The target is a YchJ-like middle NTF2-like domain-containing protein from Gammaproteobacteria, and the sequence used may cover just one domain.

Target sequence: MLCPCGSSLSFNACCQLYITQQVLAKTPELLMRSRFSAYATKNGQYIFETYGTAQRLKQSINEIQSWADECSWIALTIHHSDETTVEFSAYYIVDNTLCELREKSNFTMEQNQWRYIDGQIIVHNEIRKVNRNDLCPCNNYPTAWSVKKGKKFKHCCAK

The starting design is an 84-residue helical minibinder: QLREQALLVELLYEALLRRAKGEMREELREAFRKFRERFREFQEEVEKDPDNSERFRSAERDFQFFMFRVFRFFRRALERLREQ

This is the structural model for those sequences.
Amino acid sequence: MLCPCGSSLSFNACCQLYITQQVLAKTPELLMRSRFSAYATKNGQYIFETYGTAQRLKQSINEIQSWADECSWIALTIHHSDETTVEFSAYYIVDNTLCELREKSNFTMEQNQWRYIDGQIIVHNEIRKVNRNDLCPCNNYPTAWSVKKGKKFKHCCAK
Amino acid sequence: QLREQALLVELLYEALLRRAKGEMREELREAFRKFRERFREFQEEVEKDPDNSERFRSAERDFQFFMFRVFRFFRRALERLREQ
Repeated sequence: MLCPCGSSLSFNACCQLYITQQVLAKTPELLMRSRFSAYATKNGQYIFETYGTAQRLKQSINEIQSWADECSWIALTIHHSDETTVEFSAYYIVDNTLCELREKSNFTMEQNQWRYIDGQIIVHNEIRKVNRNDLCPCNNYPTAWSVKKGKKFKHCCAK
Repeated sequence: QLREQALLVELLYEALLRRAKGEMREELREAFRKFRERFREFQEEVEKDPDNSERFRSAERDFQFFMFRVFRFFRRALERLREQ
């Protein structure tokens, strides 16, 4: 399985190392990639635990898990990153509708580990409805991790 | 801006509730109750420390994300009613 984060590495050689805590993410970008991969692999616990301490108190792990489960996670595009921020677009499908979340996210170091704090949502839109017999939207993204090009949505990302 | 969006949610909810029956009606009520709770929480967060831009930014981001999900849910309910 390719890593959902769009690195073109296998999952077990990429974000799985962060999600299983074998390696700590050394940058905000790596943390963001691991969080997207956790959404795509339905690991709500990792998403919850990588919030900053104060922000975690306001989060519900059950709601995070439910949202991850509800969506098919298609692709992640990193537009820009620096020492404490990442601007990205996450593409996902919910209720047969392709959506984009573009956010400039803020990160901080807590106890020698990067944590997601908050961000400014730039775009959060429904792009288009996806019919079951349409070519799967993953074919439109170079960073999509679904590898079976040419498949219909119902046989690819529709679950 | 968020206050205007919250008013639109309330108006959409009321319109949907006039037509919805059975399970859909209960789903709409539950979703609206959660919306009102989250909106109240957002207002309280902003009022606790109005000079804390980090607190405001975090609360605003979370509420914006929640609003997207609420609007999507209500728009889908409207589509289902139109198909009936």

The target's site spans a helical stretch bearing Lys58, Glu63, Trp67 and Glu70, and strands carrying hydrophobic residues such as Val94, Cys99 and Ile121 alongside the acidic Glu103, Asp118 and Glu126. The binder meets it mainly through its third helix, where all changes lie unless noted. Every structure and outcome here is computed, with effects on binding inferred from modelled complexes rather than measured.

## Trial 1: Glu54 and Phe65

The binder's Glu54, which grazes the target's Asp118, changes to Tyr, and Phe65, resting on target Trp67 and His124, to Gln. The variant ranks lower than the start. Tyr54 remains peripheral, while Gln65 only brushes Leu101 and Ile121, suggesting that a polar amide covers this largely nonpolar patch poorly.

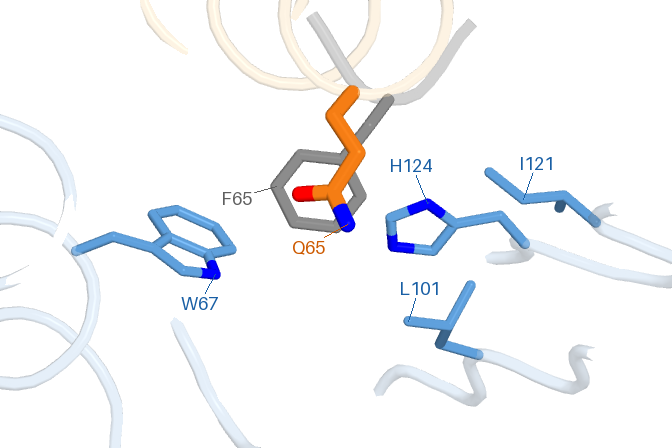
Phe65 to Gln beside Trp67, Leu101, Ile121 and His124, with the old side chain gray, the new one orange and target residues blue. In every panel, a dashed line is a polar contact in that particular model; the text follows the consensus of the predictions, so the two can differ.

## Trial 2: Leu11 and Arg72

Leu11, in the first helix and clear of the target, changes to Arg. Arg72, which meets the target's Val94 and forms salt bridges with Glu70 and Asp95, becomes Met. Both changes together are predicted to be tolerated but are not kept. Arg11 contacts nothing, and Met72 lies against Thr97 and Glu126, where packing may offset the lost charge pairs.

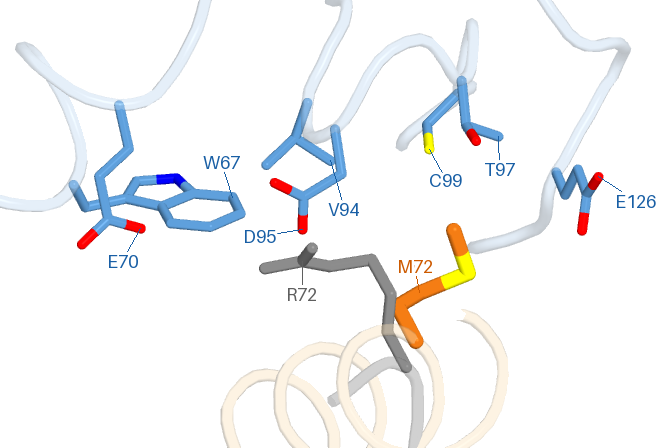
Arg72 to Met near target Glu70, Asp95, Thr97 and Glu126.

## Trial 3: Arg57, Arg69 and Arg76

This trial changes Arg57 to Met, Arg69 to Gln and Arg76 to Leu. The arginines respectively pair with the target's Asp118, lean on Trp67 and pair with Asp95. The combination is predicted to be severely damaging. No reliable binding arrangement emerges, perhaps because three positive charges vanish from an interface with an acidic surface.

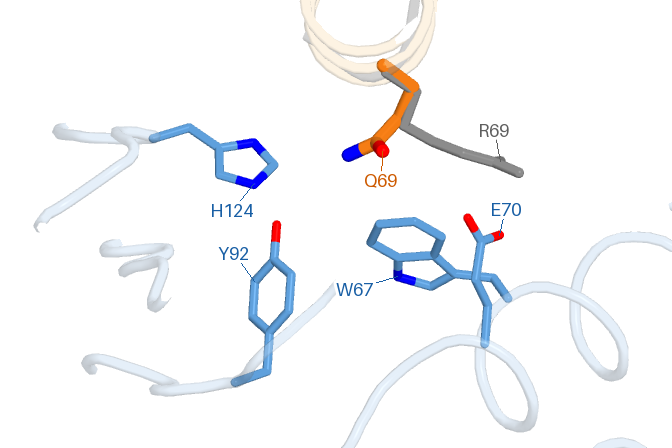
Arg69 to Gln, laid onto the earlier design's pose, near target Trp67, Glu70 and Tyr92.

## Trial 4: Glu45 and Arg72

Glu45, a second-helix partner of the target's Lys58, changes to Arg, and Arg72, bridging Glu70 and Asp95, to Lys. The ranking is essentially unchanged, so the start is retained. Arg45 now faces a like charge, while Lys72 hydrogen-bonds to Thr97 and pairs with Glu126. Either the effects cancel or the original salt bridges matter little.

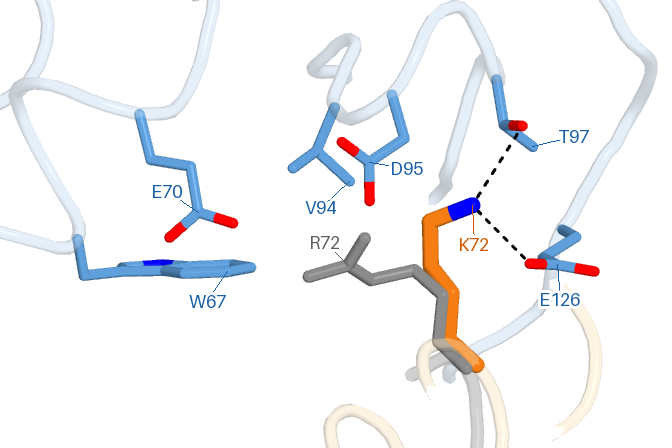
Arg72 to Lys among target Glu70, Val94, Asp95, Thr97 and Glu126.

## Trial 5: Phe68, Arg72 and Glu79

Phe68, nestled against the target's Cys99, His124, Asn125 and Glu126, changes to Tyr. Arg72, paired with Glu70 and Asp95, becomes Met, and Glu79, just reaching Lys129, becomes Asn. Affinity is expected to fall sharply, and the binder's placement becomes uncertain. Since Met72 was tolerated earlier, the added hydroxyl at 68 may fit poorly, though Asn79 could contribute.

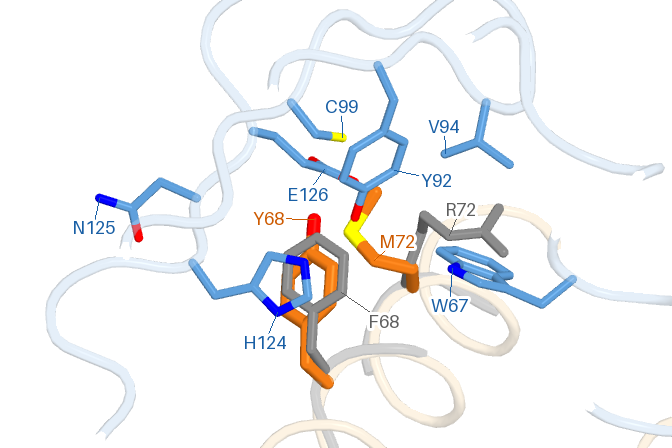
Phe68 to Tyr and Arg72 to Met, laid onto the earlier design's pose, near target Val94, Cys99, His124 and Glu126.

## Trial 6: Gln64 and Arg76

Gln64, lightly touching the target's Ile121, changes to His, and Arg76, paired with Asp95, to Leu. The variant ranks level with the start and is set aside. His64 meets Ile121 and hydrogen-bonds to His124, possibly compensating for the salt bridge that Leu76 cannot make.

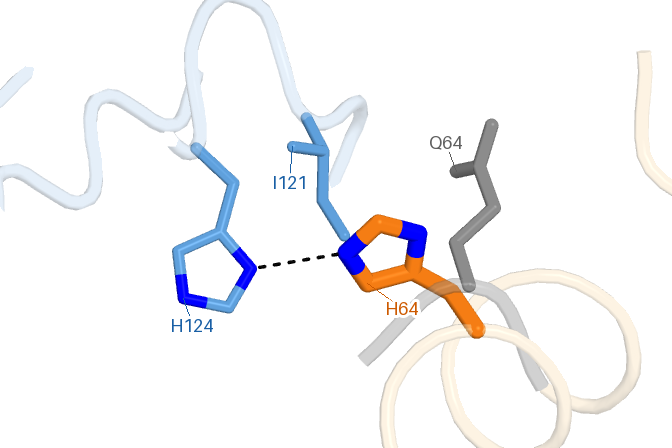
Gln64 to His beside target Ile121 and His124.

## Trial 7: Arg38, Ala59 and Phe65

Arg38, a second-helix partner of the target's Glu63, changes to Lys, and Ala59, without steady contact, to Leu. Phe65, on Trp67 and His124, becomes Ile. The set is predicted to be advantageous and becomes the best design so far. Lys38 keeps the salt bridge, Leu59 reaches Lys58, and Ile65 adds Ile121 to its contacts. Broader nonpolar packing may explain the gain, but no single change can be credited.

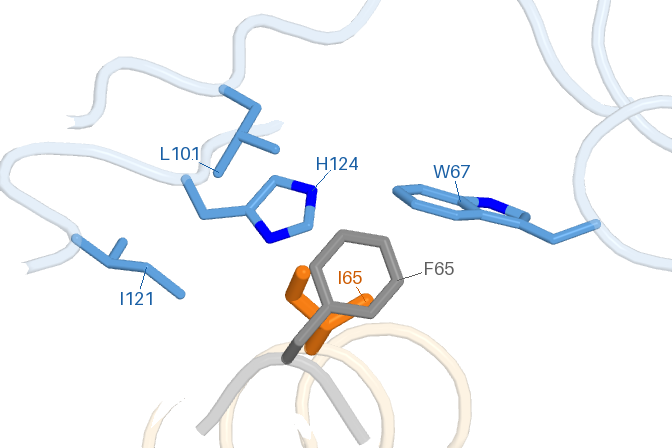
Phe65 to Ile among target Trp67, Leu101, Ile121 and His124.

## Trial 8: Phe68 and Arg72

Two changes are combined: Phe68 to Leu, beside the target's Cys99 and His124, and Arg72 to Leu, where arginine now meets Val94, Asp95 and Glu126. The variant ranks far lower than the best design so far, with no dependable docking arrangement. Position 72 has accepted a nonpolar residue before, making the lost ring the likelier cause.

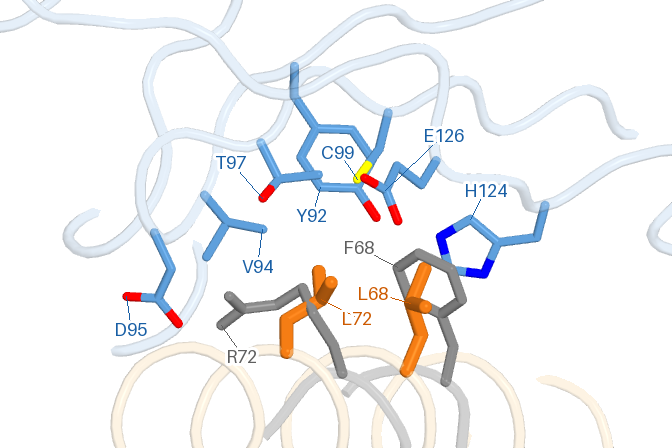
Phe68 to Leu and Arg72 to Leu near target Val94, Asp95, Cys99 and His124.

## Trial 9: Phe68 and Arg76

Phe68, seated on the target's Cys99 and His124, changes to His. Arg76, which holds Asp95 by both side chain and backbone, becomes Tyr. A large reduction in affinity is expected, and the complex cannot be modelled with confidence. A smaller, polar ring may be a poor substitute at 68, although the bonds to Asp95 are sacrificed too.

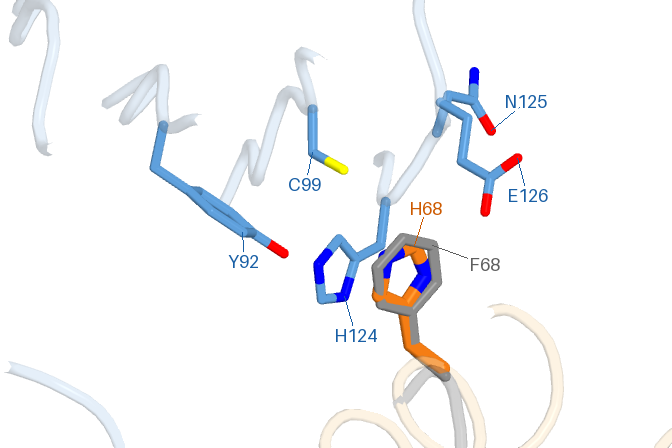
Phe68 to His beside target Cys99, His124, Asn125 and Glu126.

## Trial 10: Ile65 and Arg75

Ile65, touching the target's Trp67, Ile121 and His124, changes to Leu, and Arg75, paired with Glu126, to Lys. These changes are predicted to be damaging. Leu65 trades Trp67 and His124 for Leu101, and Lys75 finds no steady partner. The two losses may add up.

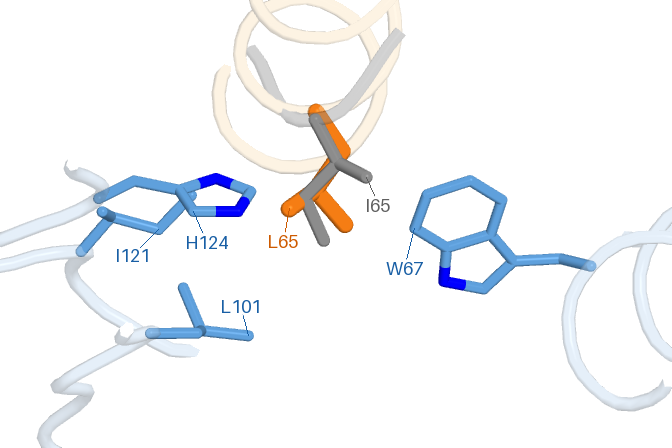
Ile65 to Leu among target Trp67, Leu101, Ile121 and His124.

## Trial 11: Glu54, Arg61 and Ile65

Glu54, against the target's Ile117, changes to Arg. Arg61, which pairs with Glu103 and hydrogen-bonds to Tyr116, becomes His, and Ile65, on the Trp67 patch, becomes Val. This design ranks lower. Arg54 still meets Ile117, and His61 hydrogen-bonds to both partners but lacks the salt bridge. Val65 scarcely reaches Ile121 and His124, so lost charge and lost bulk are both plausible causes.

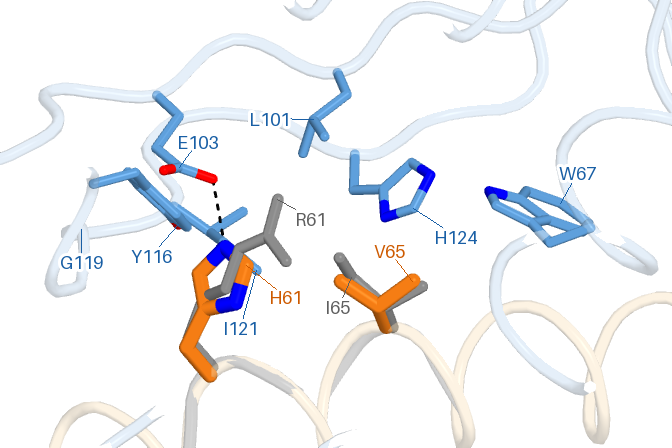
Arg61 to His and Ile65 to Val near target Trp67, Glu103, Tyr116 and Ile121.

## Trial 12: Ser58 and Arg75

The binder's Ser58, skimming target Gln55, Ile117 and Asp118, changes to Gly, and Arg75, paired with Glu126, to Lys. The pair is expected to enhance affinity and is carried forward. Lys75 keeps the salt bridge this time, and Arg57 gains contact with Gly119, although Leu59 leaves the target's Lys58. Removing the serine side chain may let the helix settle differently, but the contacts offer no clear explanation.

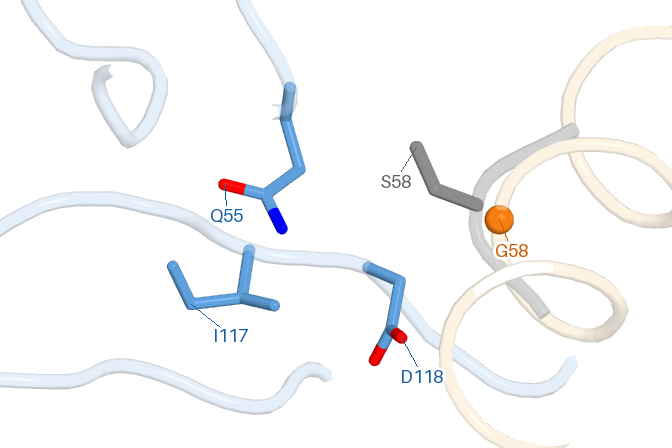
Ser58 to Gly beside target Gln55, Ile117 and Asp118.

## Trial 13: Ile65 and Arg72

Ile65, on the target's Trp67, Ile121 and His124, changes to Leu, and Arg72, now bridging Asp95 and Glu126, to Ile. The changes are predicted to be tolerated, leaving the best design so far in place. Leu65 again shifts toward Leu101, and Ile72 rests on Thr97. Leucine at 65 thus seems workable in some combinations.

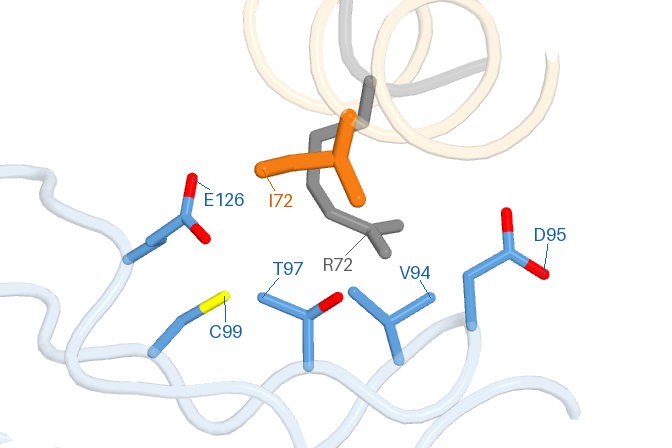
Arg72 to Ile near target Asp95, Thr97 and Glu126.

## Trial 14: Ile65 and Phe68

Ile65 changes to Met and Phe68 to Leu. Both original residues touch the target's His124, with Ile65 also on Trp67 and Ile121, and Phe68 on Cys99 and Asn125. The prediction is strongly damaging, with no trustworthy complex. Reshaping two neighbouring hydrophobic side chains may unsettle the centre of the interface.

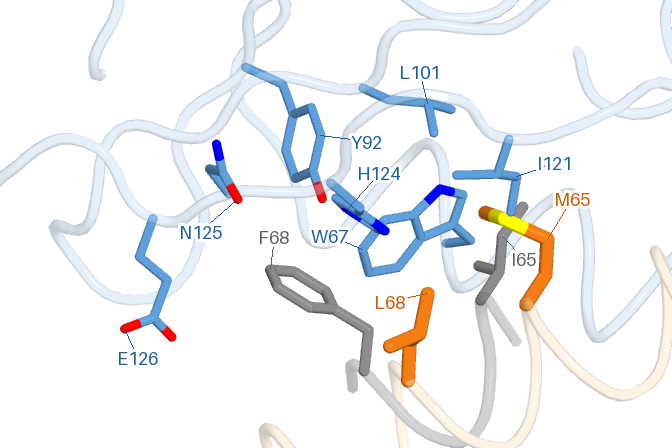
Ile65 to Met and Phe68 to Leu near target Trp67, Ile121, His124 and Asn125.

## Trial 15: Arg57 and Arg69

Arg57, paired with the target's Asp118, changes to Pro, and Arg69, lying on Trp67 and now paired with Glu70, to Tyr. Affinity is expected to decrease. Pro57 still touches Asp118, and Tyr69 hydrogen-bonds to Trp67 and Tyr92 and reaches Val94. These additions apparently fail to offset two lost salt bridges and any strain from proline in the helix.

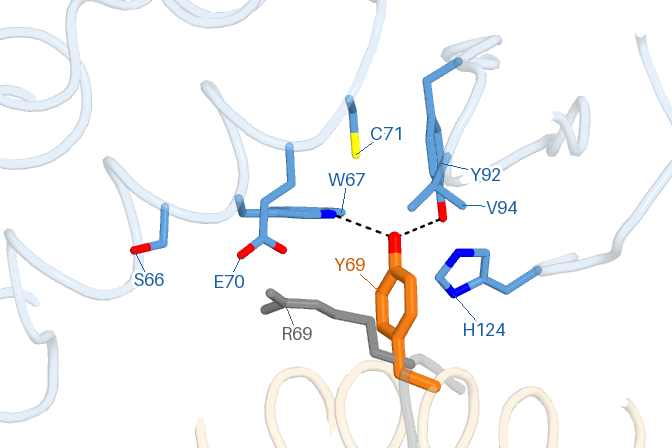
Arg69 to Tyr among target Trp67, Glu70, Tyr92 and Val94.

## Trial 16: Arg72 and Phe73

Arg72, bridging the target's Asp95 and Glu126, changes to Leu, and Phe73, without steady target contact, to Lys. The variant ranks higher and becomes the best design so far. Leu72 sits on Thr97, Arg76 gains contact with Thr97 and Lys129, and Lys73 stays off the target. Closer packing may help, as may keeping the net positive charge, since Met and Ile at 72 gave no gain in their combinations.

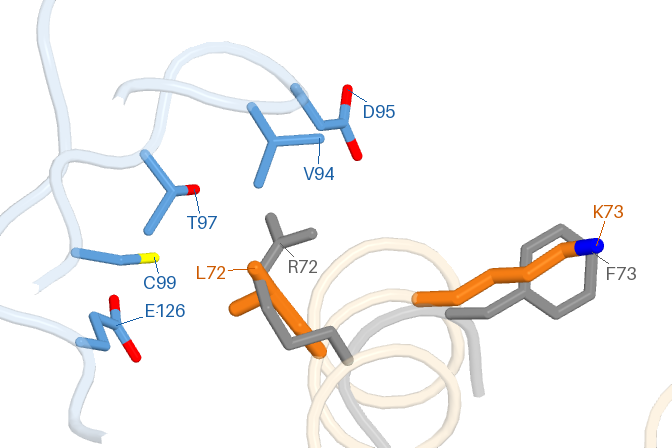
Arg72 to Leu near target Val94, Asp95, Thr97 and Glu126.

## Trial 17: Glu54 and Phe68

Glu54, marginally touching the target's Asp118, changes to Met, and Phe68, against Cys99, His124 and Asn125, to Leu. The result ranks lower and is dropped. Met54 makes no steady contact, and Leu68 keeps His124 and Asn125 but loses Cys99, suggesting that leucine underfills the space occupied by the ring.

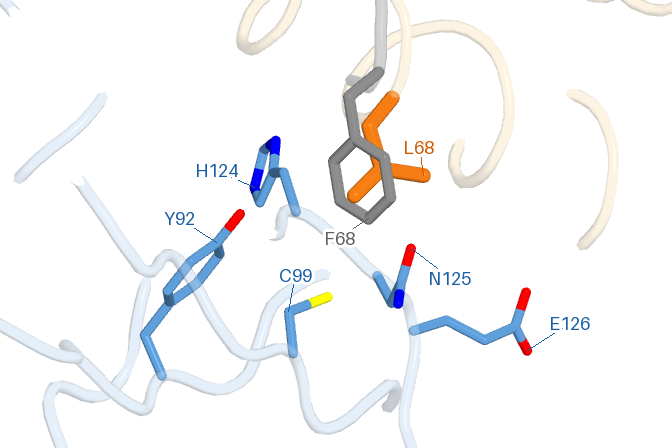
Phe68 to Leu beside target Cys99, His124 and Asn125.

## Final design and target preferences

The best design overall comes from trial 16 and ranks far higher than the start, with a confidently predicted interface. It carries Lys38, Gly58, Leu59, Ile65, Leu72, Lys73 and Lys75.

Final sequence: QLREQALLVELLYEALLRRAKGEMREELREAFRKFREKFREFQEEVEKDPDNSERFRGLERDFQIFMFRVFLKFKRALERLREQ

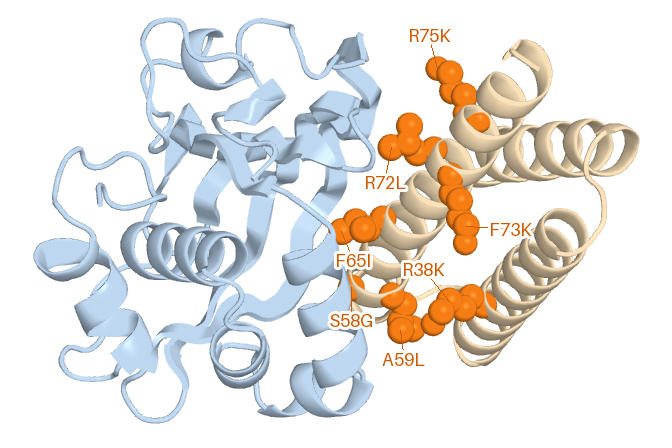
The final complex, with the target pale blue, the binder pale orange and side chains that differ from the start as orange spheres.

The predictions favor a hydrophobic centre on the binder's third helix. Phe68 covers the target's Cys99, His124 and Asn125, and every variant replacing it ranks lower, though each also carries other changes. Position 65 suits Ile against Trp67, Ile121 and His124, with Leu sometimes tolerated. Position 72 needs no charge, and Leu fits against Thr97.

Around this centre, the predictions favor basic binder residues facing target acids: Lys38 with Glu63, Arg57 with Asp118, Arg61 with Glu103, Arg69 with Glu70, and Lys75 and Arg76 with Glu126. In the final model, the binder's Arg80 also pairs with Asp95, and its Glu79 with Lys129. The computed results argue against replacing Phe68, placing a polar or small residue at 65, or removing several interface arginines at once.